# Nanobody substitutions against a bacterial SnoaL-like domain

How does a binder hold a surface that is part oily and part polar? The target here, a bacterial SnoaL-like domain-containing protein, offered an exposed loop beside helices bearing both hydrophobic and charged side chains. A partner had to cover the nonpolar patches while satisfying the polar groups it shielded from water. All structures and binding effects below were computed, not measured.

Target sequence: MNSPLAAWHQAISAKDATALDTLLADTAVFHSPVVHSPQVGKDVTKMYLSAAFHVLANDSFHYVREVVDGQNAVLEFVVEVDGVTVNGVDMIHWDENGKIADFKVMLRPYKAINLIKDKMRAMLESL

Starting nanobody (VHH) sequence: EVQLVESGGGLVQAGGSLRLSCVASGIPILLLVLAWYRQPPGNERDWVATISGVGTRYADSVKGRFTVSRDNAKNTLYLQMNSLEPEDTATYYCWDELFDIWGQGTLVTVSS

The predicted pose of the binder on its target:
């Protein structure tokens, strides 16, 4: 049986946004790197993460540091997007059923935040 | 493209009520972090109210008189304004913090 973290890695590696339906808790909360206010609910979290999969899941995407403790993970990644190196952190909390209940993204540098914000908007407009 | 369009402004007597609408297009409104601002004649834009996934917040000057809400099915943000005062006269704007998008505004004039 695969751990919840292994299921997340499999979804990322396969570039499979459809896996989000089974990975997310109904009460999932998404924290954007752009605004303080969280996005509450599975539907909105799925829409943001689906867009993020399309924007960030390319062949250059890779995790560079992972810290896991119980139901929490901090996963540092690097990806190249339009010639910009994007360095980010996925912070994941799983509930007792192994579903993602809280997902927070932080990004650096400043140029990468702006690039990803614009690409996320365009992607969300197309979905 | 994401667009915000306000409507519902007009002339109203002091003590009256008015409901403003802000219709979003290009993206579901539930994805946005929305606020109402107002710009009195000859002045800067002032924050009025914010609605997010965690609740609503209001400027002290409108608390108890104004209510912000949204209807996801209609992709519309509302501002219900009660007990209007001449000092509420302004152009009212809706704004999305996440993508920094402003509407064009709707004028509210409160006569004494």
């Amino acid at each position: 049986m695969n751990s919840p973290l292994a299921a997340w890695h499999q979804a990322i590696s396969a570039k499979d946004a459809t896996a989000l339906d089974t990975l997310l808790a109904d009460t999932a909360v998404f924290h954007s790197p752009v605004v303080h206010s969280p996005q509450v609910g599975k539907d909105v979290t799925k829409m943001y993460l689906s867009a993020a999969f399309h924007v960030l899941a390319n062949d250059s995407f890779h995790y560079v540091r992972e810290v896991v403790d119980g139901q929490n993970a901090v996963l540092e990644f690097v990806v190249e997007v339009d010639g910009v190196t994007v360095n980010g952190v996925d912070m994941i909390h799983w509930d007792e059923n192994g579903k993602i209940a809280d997902f927070k993204v932080m990004l650096r540098p400043y140029k990468a935040i702006n690039l990803i914000k614009d690409k996320m908007r365009a992607m969300l407009e197309s979905l | 493209e994401v667009q915000l369009v306000e409507s519902g402004g007009g002339l109203v007597q002091a003590g009256g009520s008015l409901r403003l609408s802000c219709v979003a297009s290009g993206i579901p409104i539930l994805l946005l972090v929305l606020a109402w601002y107002r710009q009195p004649p000859g002045n800067e834009r002032d924050w009025v109210a914010t609605i997010s996934g965690v609740g609503t917040r209001y400027a002290d000057s409108v608390k108890g008189r104004f209510t912000v809400s949204r209807d996801n099915a209609k992709n519309t943000l509302y501002l219900q304004m009660n007990s209007l005062e001449p000092e509420d006269t302004a152009t009212y704007y809706c704004w999305d913090e996440l993508f920094d998008i402003w509407g064009q505004g709707t004028l509210v004039t409160v006569s004494s």

Numbering runs sequentially along each chain, not by an antibody scheme. Each variant was built on, and compared with, the incumbent, meaning the best design so far. Substitutions always refer to the binder, and target residues are labelled as such.

At the outset, the binder's CDR1 lay against the target's helices, with Leu31 touching target Val44, Met47 and Tyr48. In CDR2, Val54 met target Pro38, while CDR3 reached from target Val35 to Arg121.

## Phe99 to Tyr

In silico, the Phe99 to Tyr variant's affinity declined relative to the starting design. In CDR3, Phe99 had rested against target Lys117 and Arg121. Tyrosine gave up the lysine but hydrogen-bonded to target Glu125 and the Arg121 backbone, and binder Glu97 and Leu98 also gained hydrogen bonds. However, binder Val2 and Leu31 lost backbone bonds to target Glu125 and Gln39, respectively, and Leu31 left target Val44. These losses may have outweighed the gains, and the starting design stayed.

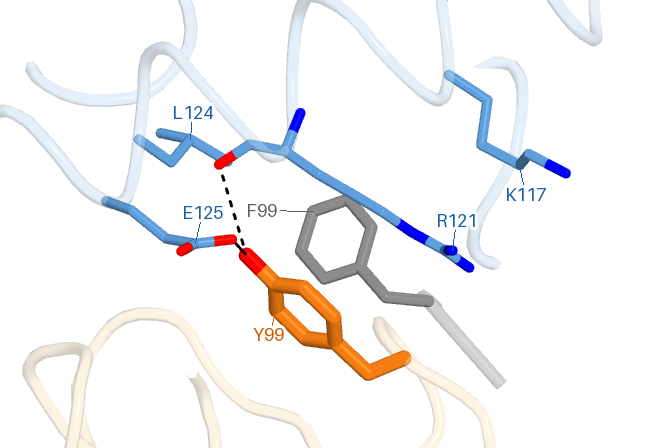
Phe99 to Tyr near target Lys117, Arg121 and Glu125, with the old side chain gray, the new one orange and target residues blue. The close-ups each come from a single predicted structure, whose polar contacts are dashed; the discussion ignores those that don't recur across predictions.

## Val33 to Ile, Ser52 to Ala, Leu98 to Val and Phe99 to Tyr

With these four substitutions installed, the nanobody was predicted to be a superior binder. In CDR1, the longer Ile33 kept contact with target Ser37 and added Gln39. In CDR2, Ser52 had only grazed target Ser37, whereas Ala52 nestled against Gln39 and formed a backbone-to-backbone hydrogen bond with Val40.

Val98 gave up leucine's contacts with target Val34, Val35 and Tyr48, but its backbone bonded to Arg121. Tyr99 bonded to target Glu125, and binder Glu97 to target His36 and Ser37, although binder Val2, Leu31 and Val54 each lost a contact. A closer fit to the loop plausibly helped, but this comparison could not apportion credit. All four substitutions were carried forward in the new incumbent.

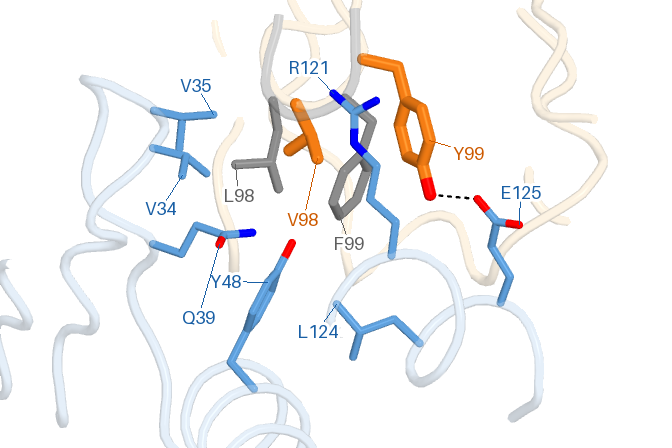
Leu98 to Val and Phe99 to Tyr among target Val34, Val35, Tyr48, Arg121 and Glu125.

## Gly53 to Asp, Arg57 to Lys, Val98 to Met and Tyr99 to Lys

Grafting this set onto the incumbent greatly loosened its predicted grip. No reliable binding geometry emerged, so only the old contacts offered clues. Lys99 removed the ring that had lain against target Arg121 and put a positive charge in its place, while Asp53 added charge where glycine had skirted target Val40 and Val44. Either could have hurt, and the set was dropped.

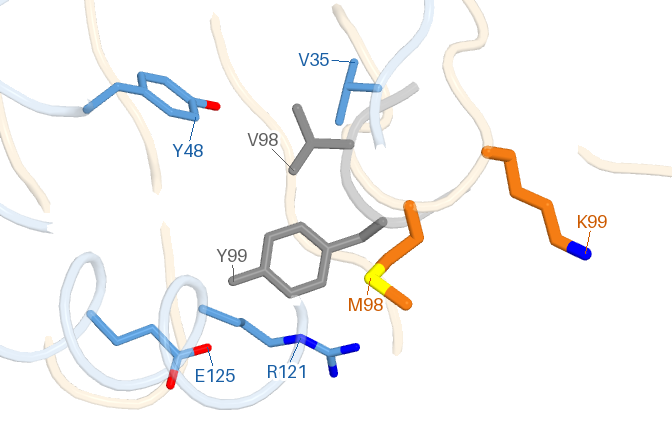
Val98 to Met and Tyr99 to Lys near target Val35, Tyr48, Arg121 and Glu125.

## Leu30 to Phe, Ile33 to Phe, Gly55 to Ser and Arg57 to Lys

When these substitutions were made, predicted recognition of the target deteriorated sharply. Leu30 had sat against target Asp43 and Val44, and Ile33 against target Ser37 and Gln39. Two rigid rings may have crowded these CDR1 positions, but without a dependable model of the complex, the CDR2 changes could not be cleared. The incumbent stood.

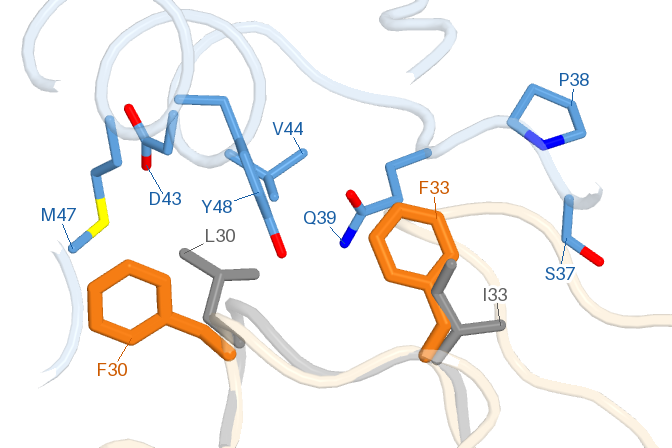
Leu30 to Phe and Ile33 to Phe, overlaid on the incumbent's pose near target Ser37, Gln39, Asp43 and Val44.

## Pro28 to Glu, Ile33 to Val, Gly53 to Phe and Val98 to Thr

This variant's computed binding was far weaker than the incumbent's, and its placement was uncertain. Pro28 had only brushed target Leu124, but proline also restrains a loop. Phe53 introduced bulk near target Val40 and Val44, Val33 shortened a side chain touching target Gln39, and Thr98 made a nonpolar position polar. The causes could not be separated, and nothing was kept.

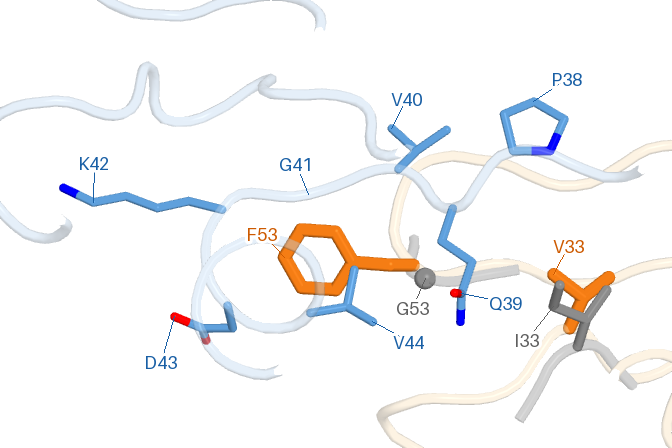
Gly53 to Phe and Ile33 to Val, superimposed on the incumbent's pose beside target Gln39, Val40 and Val44.

## Gly26 to Lys, Leu32 to Asn, Ala52 to Ile and Gly53 to Glu

These substitutions severely undermined the modelled interaction, leaving no credible bound arrangement. Of the four original residues, only Ala52 had made substantial contact, with target Gln39 and Val40. A branched isoleucine may have obstructed that close approach, and replacing two glycines may have strained the binder's loops. The variant was discarded.

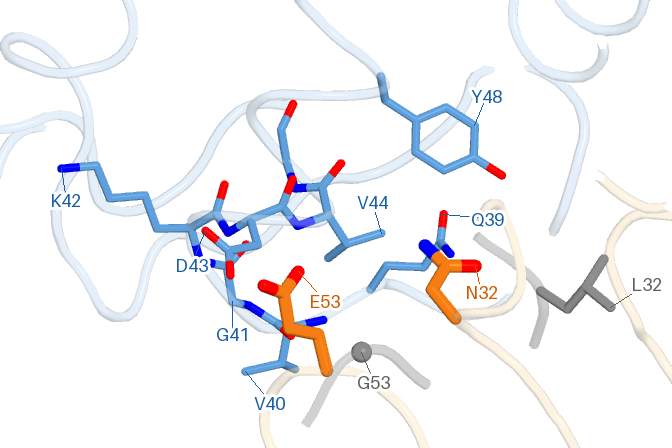
Gly53 to Glu and Leu32 to Asn, placed on the incumbent's pose near target Gln39, Val40, Asp43 and Val44.

## Tyr99 to Leu

In silico, affinity fell with Tyr99 to Leu. Leucine still touched target Arg121 but had no hydroxyl to offer Glu125, and binder Val98 lost its backbone bond to the arginine. Tyrosine's ring and hydroxyl apparently suited this charged pair in the incumbent, even though tyrosine alone had not helped the starting design. Tyr99 was retained.

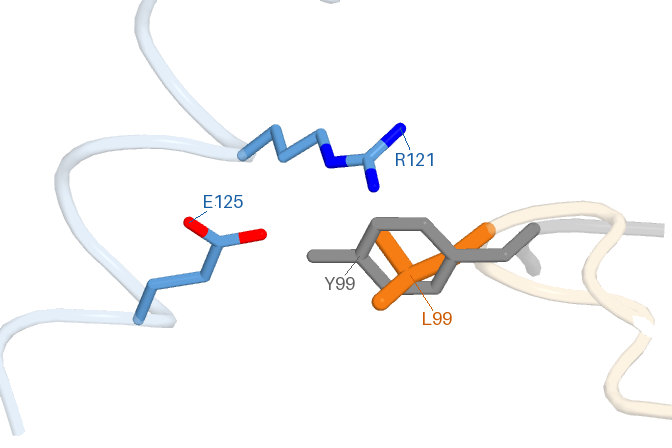
Tyr99 to Leu beside target Arg121 and Glu125.

## Leu30 to Gly, Ile33 to Thr, Gly53 to Met and Gly55 to Ile

With this combination installed, the nanobody was expected to be a far inferior binder, and it could not be placed reliably. Gly30 removed the side chain covering target Val44, and Thr33 offered less nonpolar surface to target Ser37 and Gln39. Meanwhile, CDR2 gained bulk near target Val40. Lost packing and new crowding were both plausible, and the incumbent remained.

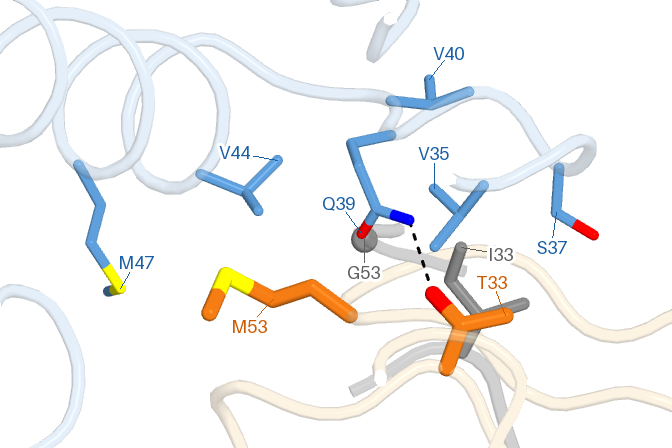
Gly53 to Met and Ile33 to Thr near target Ser37, Gln39, Val40 and Val44.

## Ala52 to Gln, Gly55 to Phe, Arg57 to Asn and Tyr99 to Asp

Adding these substitutions drastically slackened the predicted hold on the target, and no trustworthy complex resulted. Gln52 and Phe55 enlarged two small residues facing the target loop around Val40. Asp99 replaced the hydrogen-bond donor to target Glu125 with a like charge, which could have repelled it. None was tested alone here, and none was adopted.

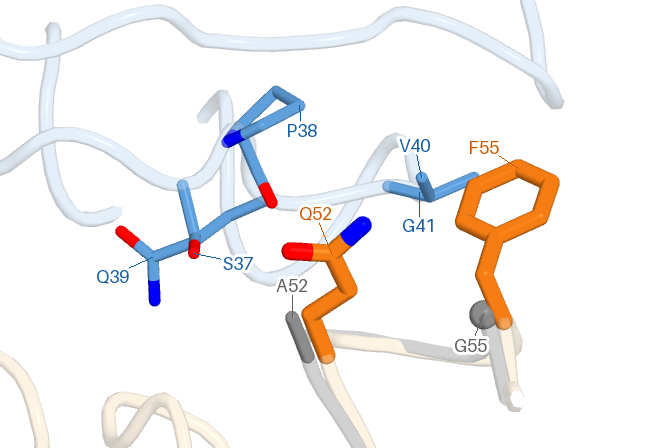
Ala52 to Gln and Gly55 to Phe, overlaid on the incumbent's pose along target Ser37, Gln39 and Val40.

## Leu31 to Phe, Ala52 to Asn, Val98 to Phe and Tyr99 to Phe

Once these substitutions were made, computed recognition worsened greatly, and the binder shifted on the target. Phe31 kept its backbone bonds and gained target Val44, but lost packing against Tyr48 and Leu124. Asn52 bonded to target Ser37 in place of Val40. Phe98 touched target Ser32, Val35 and Tyr48 without the Arg121 bond, and Phe99 could not bond to target Glu125. Binder Glu97 also lost part of its hold on target Ser37. The new contacts seemingly failed to repay the old, so the incumbent stayed.

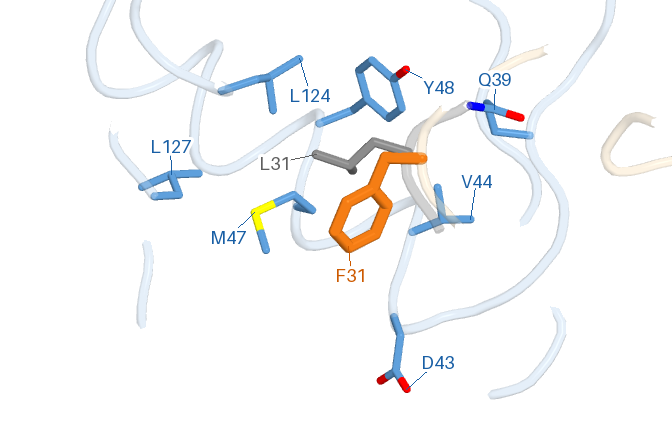
Leu31 to Phe among target Gln39, Val44, Met47, Tyr48 and Leu124.

## Val98 to Tyr

The Val98 to Tyr variant's predicted binding was weaker than the incumbent's. Tyrosine preserved the backbone bond to target Arg121 and added packing against Tyr48, Arg121 and Leu124. Binder Ile33 and Gly53 gained contacts too. These gains did not explain the decline, although burying a large polar ring might have carried a cost. Valine was kept.

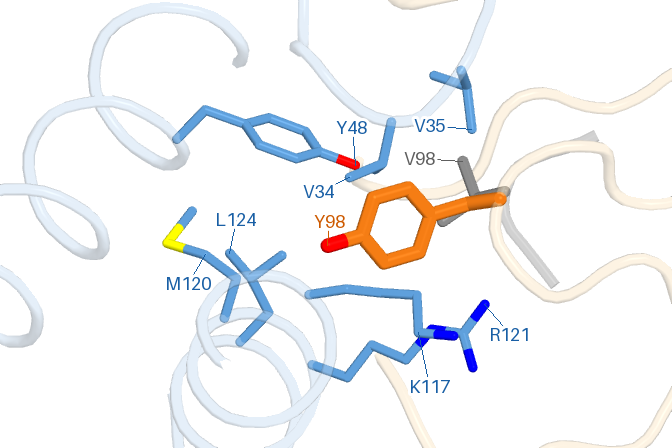
Val98 to Tyr among target Val35, Tyr48, Arg121 and Leu124.

## Val98 to Ala

Val98 to Ala badly weakened the modelled interaction. The backbone bond to target Arg121 survived and binder Ile33 gained target Val35, so the contacts gave no explanation. Taken with the tyrosine result, this suggested that valine's intermediate size or branching helped to fill space or shape CDR3. It stayed in place.

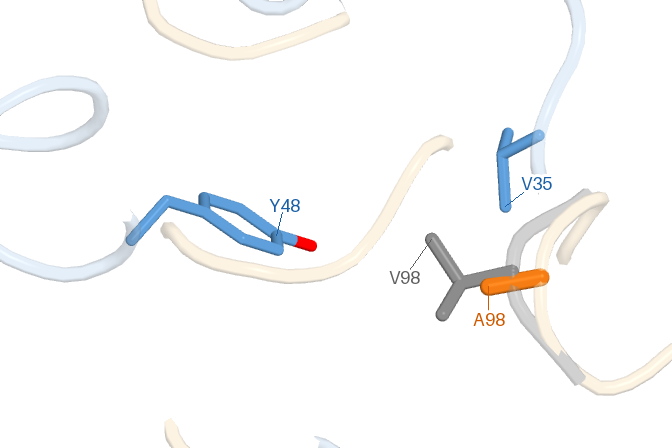
Val98 to Ala near target Val35 and Tyr48.

## Leu31 to Trp

In silico, the Leu31 to Trp variant's affinity dropped far below the incumbent's. Leucine had fitted among target Met47, Tyr48 and Leu124 while its backbone bonded to Gln39 and Tyr48. Tryptophan yielded no convincing complex, perhaps because its double ring was too large for that hydrophobic recess. Leu31 was retained.

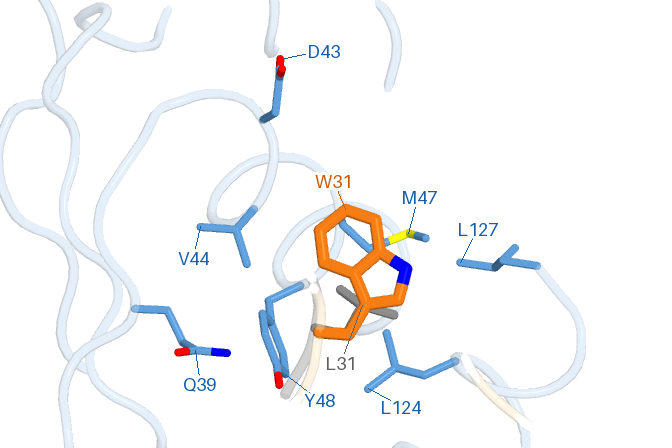
Leu31 to Trp near target Gln39, Met47, Tyr48 and Leu124.

## Leu32 to Tyr

With Leu32 to Tyr installed, the design was predicted to be a much poorer binder, with no well-defined bound position. Leu32 had scarcely touched target Gln39, so lost contacts were an unlikely cause. It may instead have supported CDR1 from within, positioning its neighbours Leu31 and Ile33. The substitution was rejected.

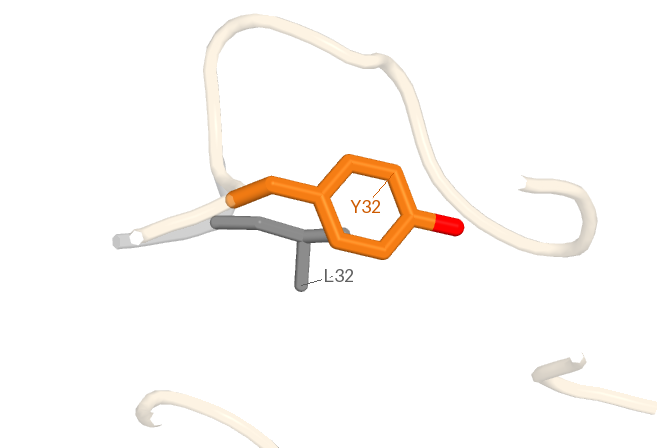
Leu32 to Tyr, with no target residue close enough to be drawn.

## Gly55 to Tyr

Grafting Gly55 to Tyr onto the incumbent greatly loosened its computed grip. Glycine had only skimmed target Val40, whereas tyrosine packed against it, so contacts alone did not account for the loss. Glycine tolerates backbone angles that other residues resist, and CDR2 may have needed that freedom. Gly55 remained.

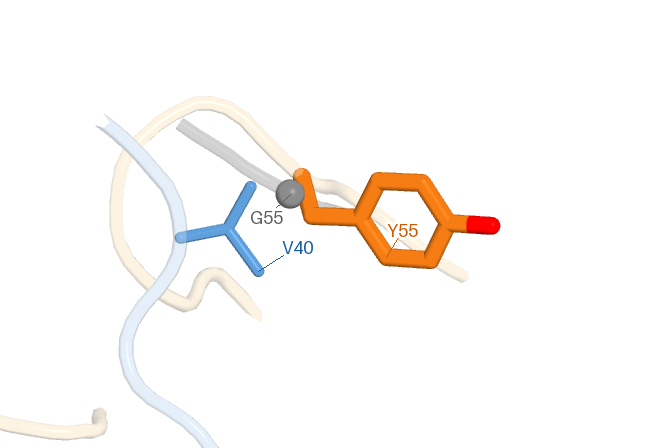
Gly55 to Tyr beside target Val40.

## Gly26 to Thr, Ile27 to Asn, Ile33 to Trp and Arg57 to Asn

When this set was introduced, predicted recognition deteriorated steeply, and the binder's placement became unreliable. Gly26 and Ile27 had lain at the rim near target Glu125, and Arg57 had no lasting contact. Trp33 may have overfilled the space beside target Ser37 and Gln39, though its effect was not isolated. The incumbent was unchanged.

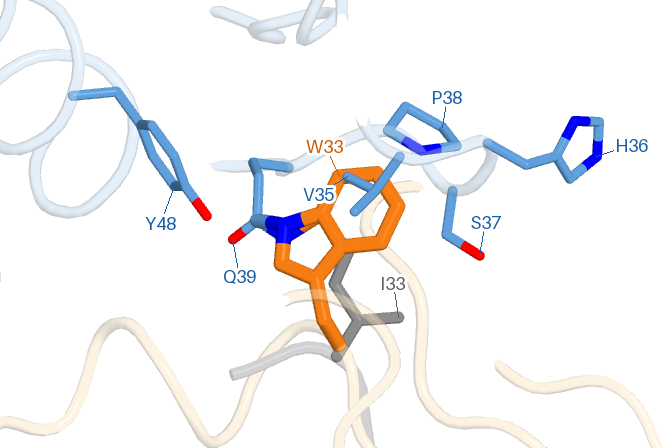
Ile33 to Trp near target Val35, Ser37, Gln39 and Tyr48.

## Thr56 to Ile

The Thr56 to Ile variant's predicted binding was stronger than the incumbent's. Neither residue touched the target consistently, so direct contacts could not explain the gain. Isoleucine kept threonine's branching while replacing the hydroxyl with hydrocarbon, which may have steadied CDR2 within the binder. Ile56 was carried forward in the new incumbent.

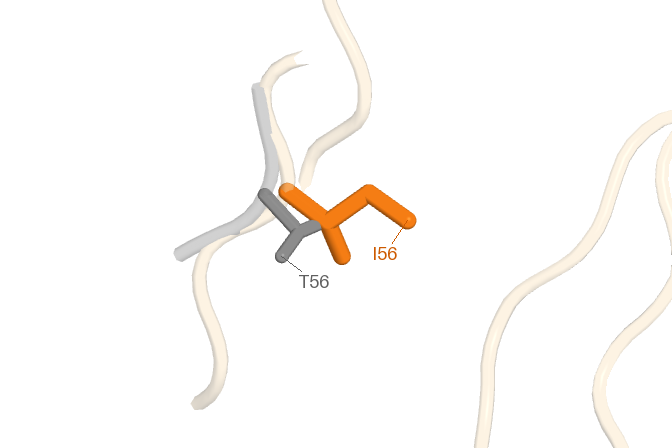
Thr56 to Ile, with no target residue near enough to be shown.

## Leu30 to Tyr, Ile33 to Leu, Gly53 to Val and Gly55 to Val

These substitutions heavily undermined the computed interaction, and no secure binding mode was found. Tyr30 added bulk against target Asp43 and Val44, and Leu33 moved a branch point beside target Ser37 and Gln39. The two valines probably restricted CDR2 near target Val40. Blame could not be assigned, and the set was dropped.

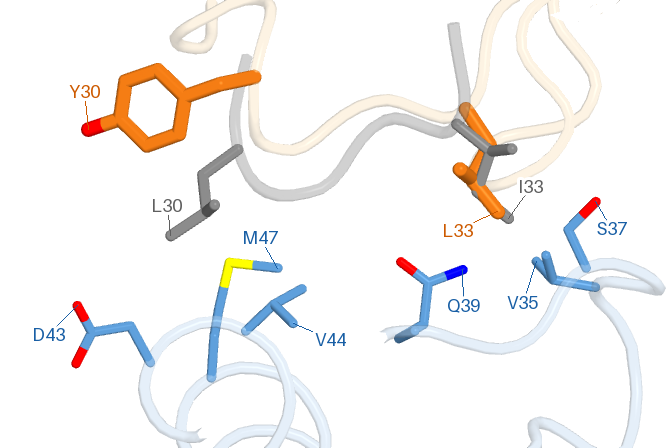
Ile33 to Leu and Leu30 to Tyr near target Ser37, Gln39, Asp43 and Val44.

## Ala52 to Ser

In silico, affinity declined sharply with Ala52 to Ser, which restored the starting residue. Serine lost both the packing against target Gln39 and the backbone bond to Val40, and binder Val54 lost its own bond to Val40. Binder Leu30 and Leu31 slipped from target Asp43 and Leu124, respectively, though Leu31 and Tyr99 gained other contacts. The hydroxyl may have been costly to bury, disrupting the pairing of the two backbones. This single reversal showed that Ala52 mattered in the incumbent, and it was kept.

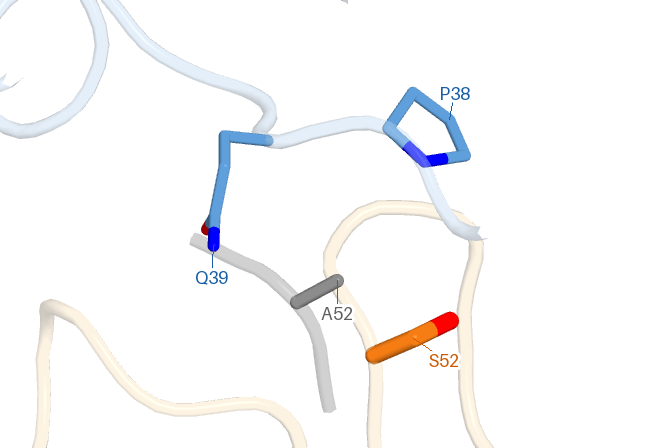
Ala52 to Ser beside target Pro38 and Gln39.

## The resulting design

The best design overall carried Val33 to Ile, Ser52 to Ala, Thr56 to Ile, Leu98 to Val and Phe99 to Tyr. It was predicted to bind far better than the starting nanobody, through a confidently modelled interface.

Final sequence: EVQLVESGGGLVQAGGSLRLSCVASGIPILLLILAWYRQPPGNERDWVATIAGVGIRYADSVKGRFTVSRDNAKNTLYLQMNSLEPEDTATYYCWDEVYDIWGQGTLVTVSS

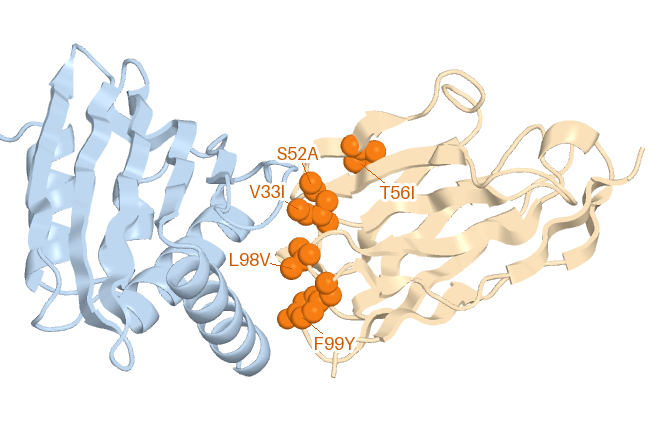
The whole final complex, with the target pale blue, the binder pale orange and side chains that differ from the start as orange spheres.

## What the target asked of a binder

Along the target loop, the predictions favored close backbone contact. Binder Ala52 and Val54 bonded to the backbone of target Val40, with small, nonpolar alanine preferred over serine at 52. Binder Ile33 packed against target Ser37 and Gln39, and binder Glu97 bonded to target His36 and Ser37, although Glu97 and Val54 were never varied.

Against the helices, the predictions favored aliphatic CDR1 side chains, chiefly Leu31 among target Met47, Tyr48 and Leu124, flanked by binder Ile27 and Leu30. At target Arg121 and Glu125, they favored a medium-sized, branched Val98 and, in this background, the ring and hydroxyl of Tyr99. Away from direct contact, they favored binder Ile56.

The predictions argued against tryptophan at binder position 31, tyrosine at 32, 55 or 98, alanine at 98 and leucine at 99. Every variant replacing Gly53 also fared badly, though always alongside other substitutions. Overall, they favored compact side chains that let the backbones meet over bulky ones that merely added contacts.